# Mutations in a nanobody designed against a clostridial D-aminoacyl-tRNA deacylase

The target is D-aminoacyl-tRNA deacylase from Clostridium sp., an enzyme that removes D-amino acids from mischarged tRNA.

Target sequence: MKVVVQRSKKSSVKVTDKVVGSINHGLVLLVSFTAEDSSKEIDWMINKILHLRIFDDENKIMNKSVLDVTGEILSISQFTLYANCNKGCRPSYQKALNGRDANTLYQEFNRKLKKYIHVEEGIFGSDMLVNIENDGPVTIILEKNKEVC

Starting nanobody (VHH, 124 residues): QVQLQESGGGLVQAGGSLRLSCAASGRTSSLTAMGWFRQAPGKEREFVATVNPETDKTVYADFVKGRFTLSRDNAKNMVYLQMNSLKPEDTAVYYCGAYEVPKSDDYSEITFYWGQGTQVTVSS

In silico complex, binder last:
Amino acid sequence: MKVVVQRSKKSSVKVTDKVVGSINHGLVLLVSFTAEDSSKEIDWMINKILHLRIFDDENKIMNKSVLDVTGEILSISQFTLYANCNKGCRPSYQKALNGRDANTLYQEFNRKLKKYIHVEEGIFGSDMLVNIENDGPVTIILEKNKEVC
Amino acid sequence: QVQLQESGGGLVQAGGSLRLSCAASGRTSSLTAMGWFRQAPGKEREFVATVNPETDKTVYADFVKGRFTLSRDNAKNMVYLQMNSLKPEDTAVYYCGAYEVPKSDDYSEITFYWGQGTQVTVSS
């Protein structure tokens, strides 16, 4: 699975010109899944996101997590993170998990995350207008794949 | 190591008000945040509001829409939830929750503490 993490001030998502999710301060997550992703990759990713030290402390050093600053999360499904653009200018999405299975994992990811922190969501599979106030900017790409033993 | 005790739940008519209280005891100086979560019948627990005791920053779920106000008394390790303009959909068990974030760089788990819950029922 891949997640793009953006440190955020006020951010929101609209569907059909109506705000369906918004946050004031925290993280915007762009979330995508590939084949063989499971609860193991989800659990690792949630722990990583909640502990990621990208917020400034009193000395302006990135030492605090989203939980340290009592932040919020805006979670957005984004299958296009698995775009392969290595050949030509038309992206290939072969590695992106199909919509039904991806929605199941996305709902599990958000459900587990909501046990710890305020989470706002977009609507899976909808056309969305996302407004992101990236604070810094700070953008981190996280990837966790199934371990091959 | 931290114990949480809720009180103030009950039955109220729609449009009414309730004030929930949570007393924290034990090693409370290590807590990063305290607040309220709720669980409606047949649903999972969801975030309502938290406060960071160090910064006084508060966060509210969107569905409270200015109807709920979180406050605290540091001297007594108390957190309060003033719930106004109550709706039937606010019916749930309300849990006092608290957590501490470890300062190490490892993947140590966030420690969450939960009270026993207090029932809030809003009738139409």

The site comprises the target's Leu67–Glu72 stretch, a patch around Leu50, His51 and Arg53, and a flank from Arg111 to Glu120. Nanobody residues are numbered sequentially, without an antibody scheme. All structures and effects are computational, with a prediction rather than an assay deciding each outcome. Each variant is built on the incumbent, the best design so far.

## CDR3 and neighboring CDR2 positions

It seems that Tyr99→Phe with Tyr107→Asp is inconsequential for predicted binding. Binder Phe99 loses the hydrogen bond to the target's Leu67 backbone but still packs against Leu67 and now meets Tyr116. Binder Asp107 replaces a hydrogen bond and packing at target Lys48 with a salt bridge. Elsewhere, gains and losses may cancel, and neither mutation is kept.

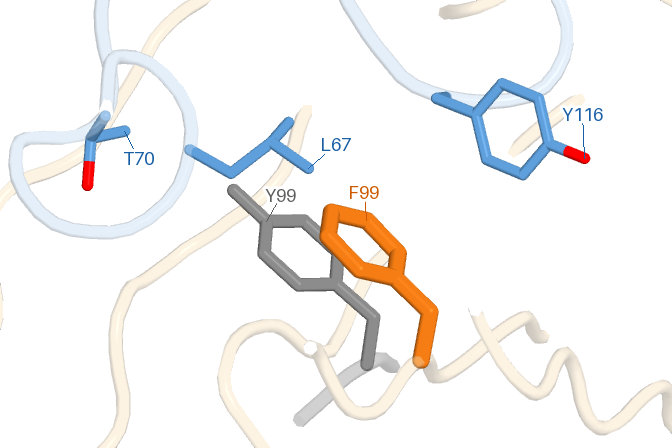
Tyr99→Phe beside target Leu67, Thr70 and Tyr116, with the old side chain gray, the new one orange and target residues blue. In every panel, a dashed line is a polar contact in that particular model; only those that persist from model to model count as bonds in the text.

The combination Pro53→Ser, Ser104→Thr and Ser108→Thr is likely beneficial for binding, by prediction. Binder positions 53 and 104 have no persistent target contact before or after, and Thr108 retains a backbone hydrogen bond to target His51. The contacts do not explain the gain. All three mutations enter the incumbent.

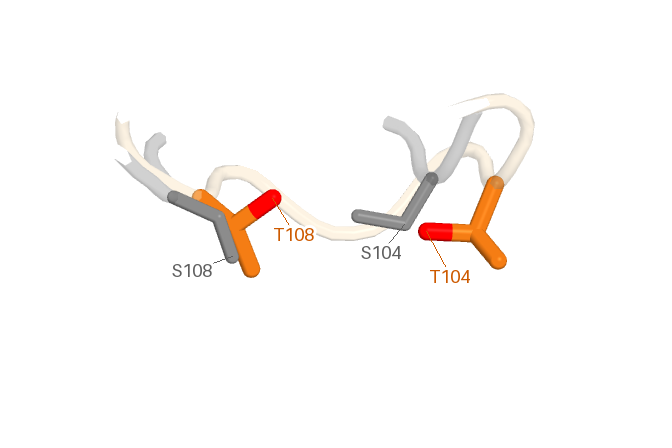
Ser108→Thr and Ser104→Thr, with no target residue near enough to draw.

Our model suggests that Asn52→Thr, Lys57→Tyr and Tyr107→Arg together severely hinder recognition, leaving no reliable pose. In the incumbent, binder Asn52 hydrogen-bonds to target Thr70 and the Asp68 backbone, and Lys57 to target His25 and the Val69 and Thr70 backbone. Tyr107 only grazes the target. Disruption of this CDR2 network is a plausible cause, and the variant is discarded.

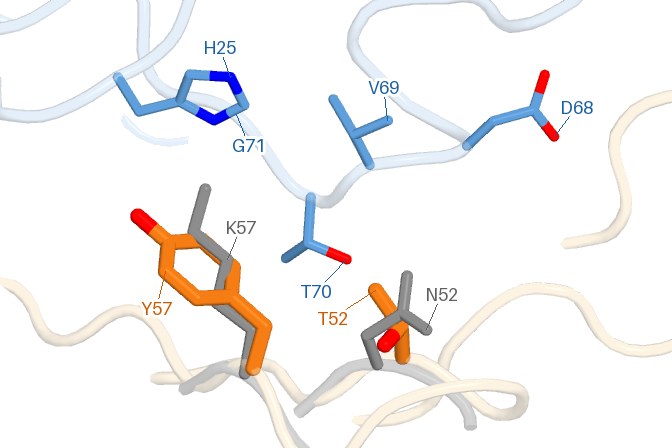
Lys57→Tyr and Asn52→Thr near target His25 and Asp68 through Gly71.

## The surface around target Leu67 and Thr70

Introduced into the incumbent, Glu54→Tyr, Tyr99→Phe and Ile110→Glu produce a large predicted loss in binding, and the pose becomes uncertain. Binder Glu54 had paired with target Lys64 while lying near the like-charged Glu58, and Ile110 had packed against target Leu50, His51 and Leu67. Since Phe99 was tolerated in an earlier combination, suspicion falls on the lost salt bridge or, especially, on a carboxylate placed among leucines.

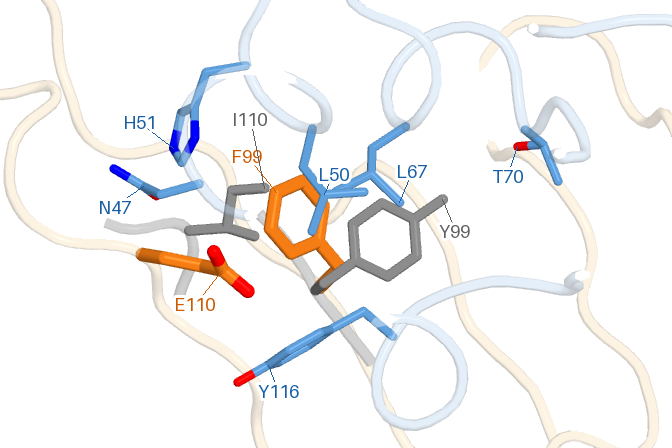
Tyr99→Phe and Ile110→Glu laid onto the incumbent's pose, near target Leu50, His51, Leu67 and Tyr116.

After Val59→Tyr, Val101→Lys and Phe112→Lys, the binder is expected to show a steep loss in affinity, with no dependable placement. Binder Val59 had packed against target Thr70, Glu72 and His118, Val101 against Leu67 and Asp68, and Phe112 against Tyr116. The ring may crowd the first site, and the lysines bring charge to nonpolar contacts.

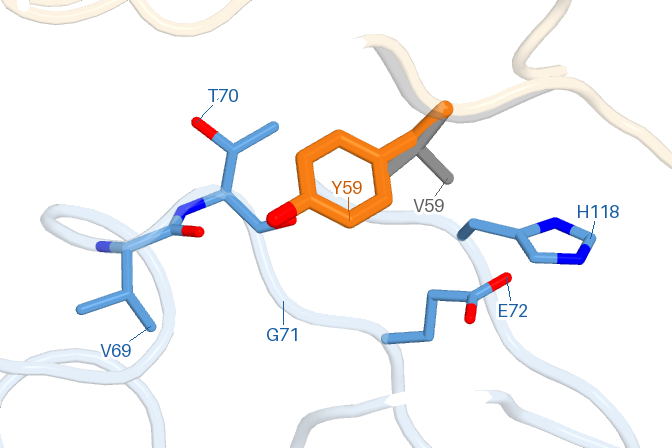
Val59→Tyr laid onto the incumbent's pose, near target Val69 through Glu72 and His118.

The Val59→Ser, Tyr99→Gln, Lys103→Tyr mutant should, by prediction, bind far less avidly than the incumbent. No convincing complex emerges. Binder Lys103 had only brushed target Arg53, so the likelier costs are the loss of Val59's packing and of the Tyr99 ring against target Leu67.

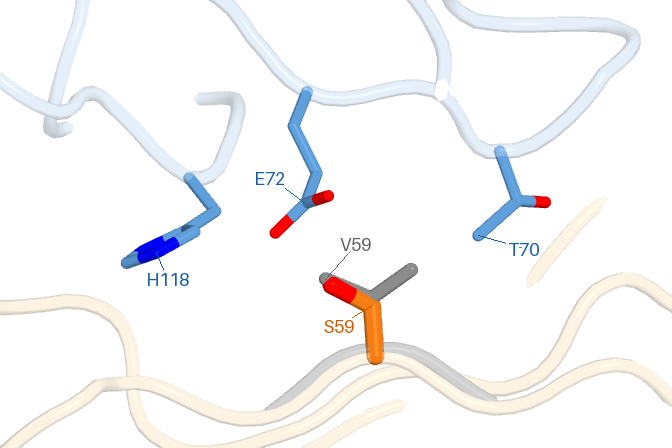
Val59→Ser laid onto the incumbent's pose, near target Thr70, Glu72 and His118.

It seems that Ala33→Val, Lys57→Glu and Phe112→Leu are jointly very unfavorable to predicted binding, and the pose is unresolved. Binder Glu57 cannot donate hydrogen bonds to target backbone carbonyls as lysine can. Leu112 also gives up aromatic packing against target Tyr116, while Val33 adds bulk where alanine just reached target Thr70.

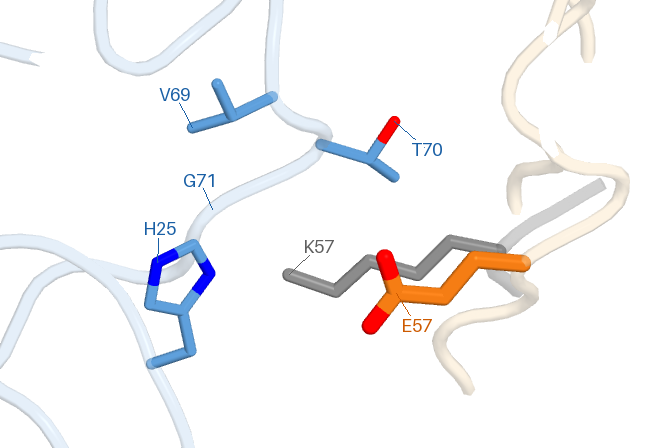
Lys57→Glu near target His25, Val69, Thr70 and Gly71.

The set Lys57→Gln, Tyr99→Lys and Tyr107→Gln is likely to be strongly detrimental, as the model finds no credible complex. Binder Gln57 is shorter than lysine and uncharged, and Lys99 offers no ring to target Leu67. Either could matter more than Tyr107's marginal contact with target Asn47 and Lys48. The incumbent remains unchanged.

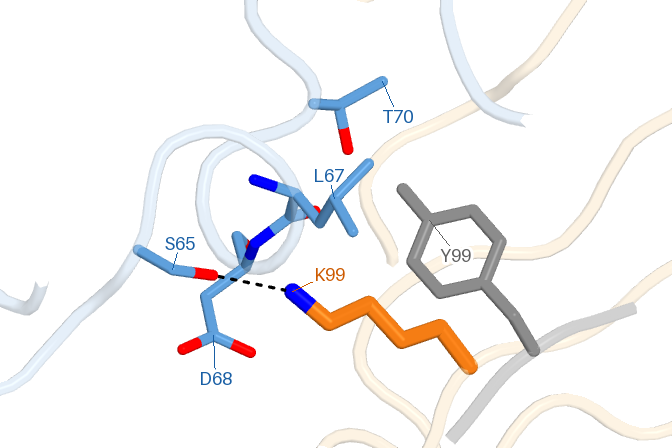
Tyr99→Lys near target Ser65, Leu67, Asp68 and Thr70.

## CDR2 and the contacts around target Asp68

Our model suggests that Thr55→Ser does not affect recognition. Neither binder residue makes a lasting target contact, so the lost methyl group presumably matters little. Thr55 is retained.

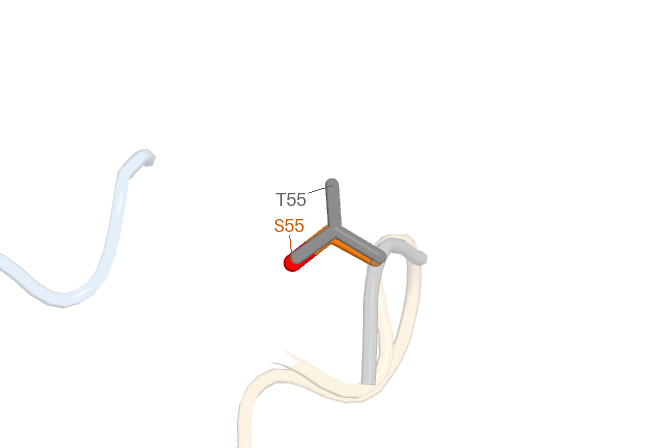
Thr55→Ser, with no target residue within drawing range.

Introduced together, Asn52→His and Tyr107→Asp produce a predicted gain in binding. Binder His52 keeps the hydrogen bond to the target's Asp68 backbone and the packing against Thr70, but not the hydrogen bond to Thr70. Asp107 has no steady contact. The binder also loses Glu54's salt bridge to target Lys64 and Val59's contact with Thr70. These contacts do not account for the gain, and neither mutation is tested alone. Both are carried forward.

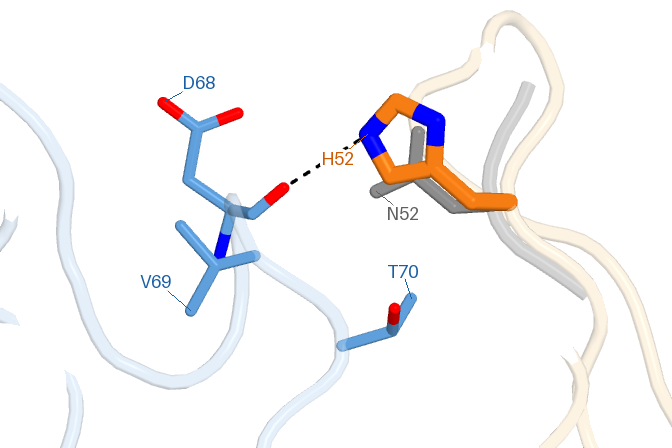
Asn52→His near target Asp68, Val69 and Thr70.

After Thr50→Ser, His52→Arg and Phe112→Tyr, the binder is predicted to lose much of its affinity, and its placement is unreliable. Binder Thr50 had lightly touched target Thr70. Arginine may be too long to reproduce His52's bond to the target backbone, and Tyr112 adds a hydroxyl where phenylalanine packed against target Leu67 and Tyr116.

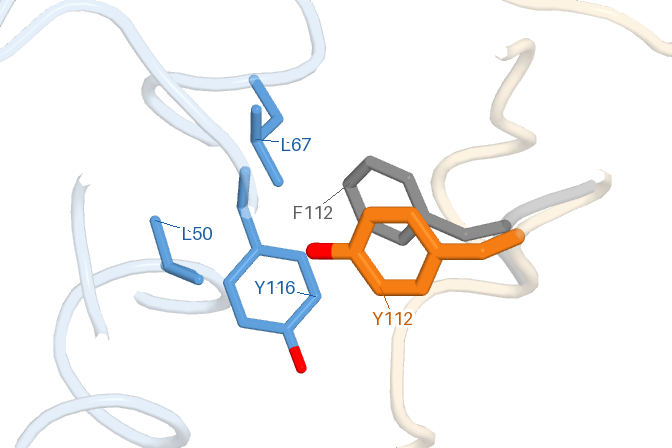
Phe112→Tyr laid onto the incumbent's pose, near target Leu50, Leu67 and Tyr116.

The Thr32→Asn, Tyr99→Ser mutant should bind much less avidly in the model, which yields no trustworthy pose. Binder Thr32 had packed against target Asp68. Ser99 is probably too short to reproduce tyrosine's packing and hydrogen bond at target Leu67.

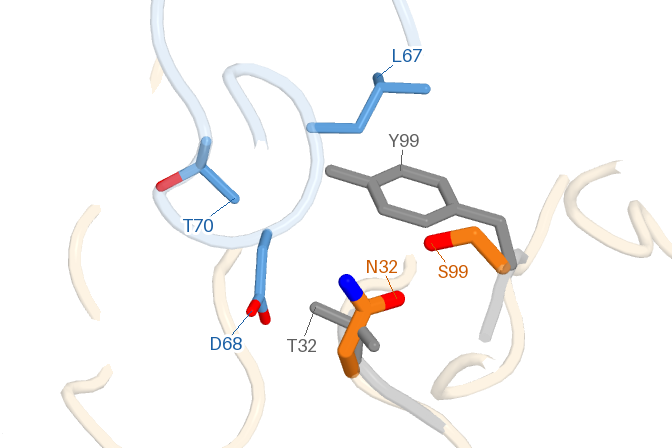
Thr32→Asn and Tyr99→Ser laid onto the incumbent's pose, near target Leu67, Asp68 and Thr70.

## The CDR3 loop and the base of CDR2

It seems that Pro102→Leu is highly favorable to predicted binding. Neither residue at this binder position steadily contacts the target, but neighboring Lys103 now packs against target Arg53 and Asn63 and forms a salt bridge with Asp68. Binder Val101 loses contact with target Leu67, and Ile110 loses a backbone hydrogen bond to His51. Removing proline's backbone constraint may let the loop resettle. The mutation joins the incumbent.

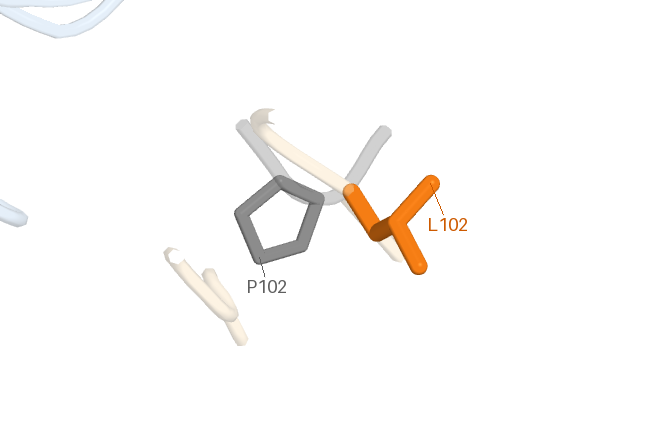
Pro102→Leu, with no target residue close enough to draw.

Thr50→Glu is likely very detrimental on its own, with no well-defined complex predicted. Binder Thr50 makes only glancing contact with target Thr70, but there may be no room for a longer, charged side chain. It is rejected.

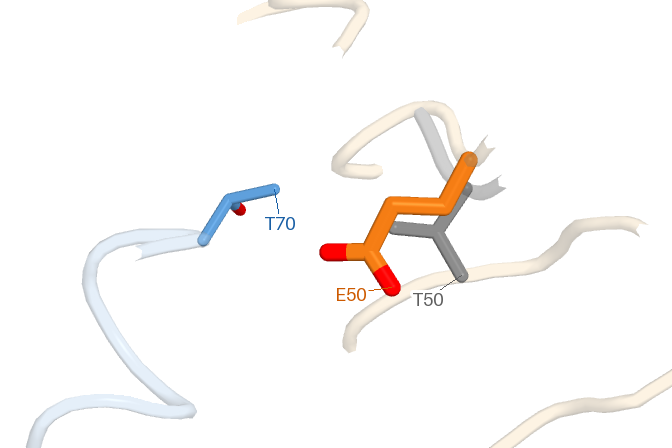
Thr50→Glu beside target Thr70.

Our model suggests that Tyr99→Asp with Thr108→Leu greatly hinders recognition, leaving the pose in doubt. Binder Asp99 would put a charge against target Leu67. Thr108 had packed against target His51 and hydrogen-bonded to its backbone, which a leucine side chain cannot do. The pair is not adopted.

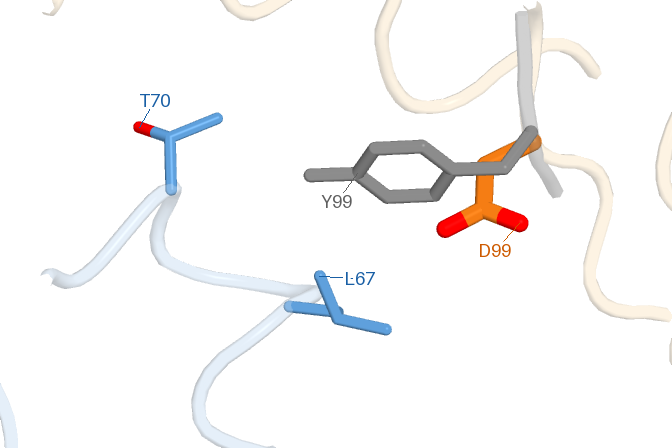
Tyr99→Asp laid onto the incumbent's pose, near target Leu67 and Thr70.

## What the predictions favor

The best design carries Asn52→His, Pro53→Ser, Pro102→Leu, Ser104→Thr, Tyr107→Asp and Ser108→Thr. It is predicted to bind far better than the starting nanobody, with a confidently modelled interface.

Final sequence: QVQLQESGGGLVQAGGSLRLSCAASGRTSSLTAMGWFRQAPGKEREFVATVHSETDKTVYADFVKGRFTLSRDNAKNMVYLQMNSLKPEDTAVYYCGAYEVLKTDDDTEITFYWGQGTQVTVSS

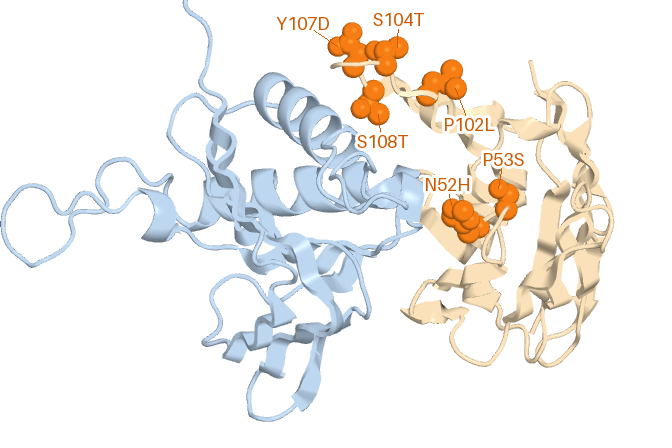
The final complex, with the target pale blue, the binder pale orange and side chains that differ from the start as orange spheres.

The predictions favor nonpolar cover for target Leu50, Leu67 and Tyr116, supplied by binder Ile110, Phe112 and an aromatic residue at 99. Along the target's Asp68–Thr70 backbone they favor hydrogen-bond donors, here His52 and Lys57, with the compact Val59 packing nearby. Binder Thr108 engages target His51, and the backbone of residues 104, 105 and 107 bonds to target Arg53. Leucine is preferred over proline at binder position 102, apparently because Lys103 can then reach target Asp68. The framework completes the interface, with binder Phe37 and Phe47 packing against the target's Lys115–His118 segment and Glu44 pairing with Arg111 and Lys115.

The predictions argue against glutamate at binder position 50, nonaromatic polar residues at 99, charge at the nonpolar contacts, and replacement of Lys57, Val59 or Phe112. Only the first of these cautions rests on an isolated mutation; the others are inferred from combinations.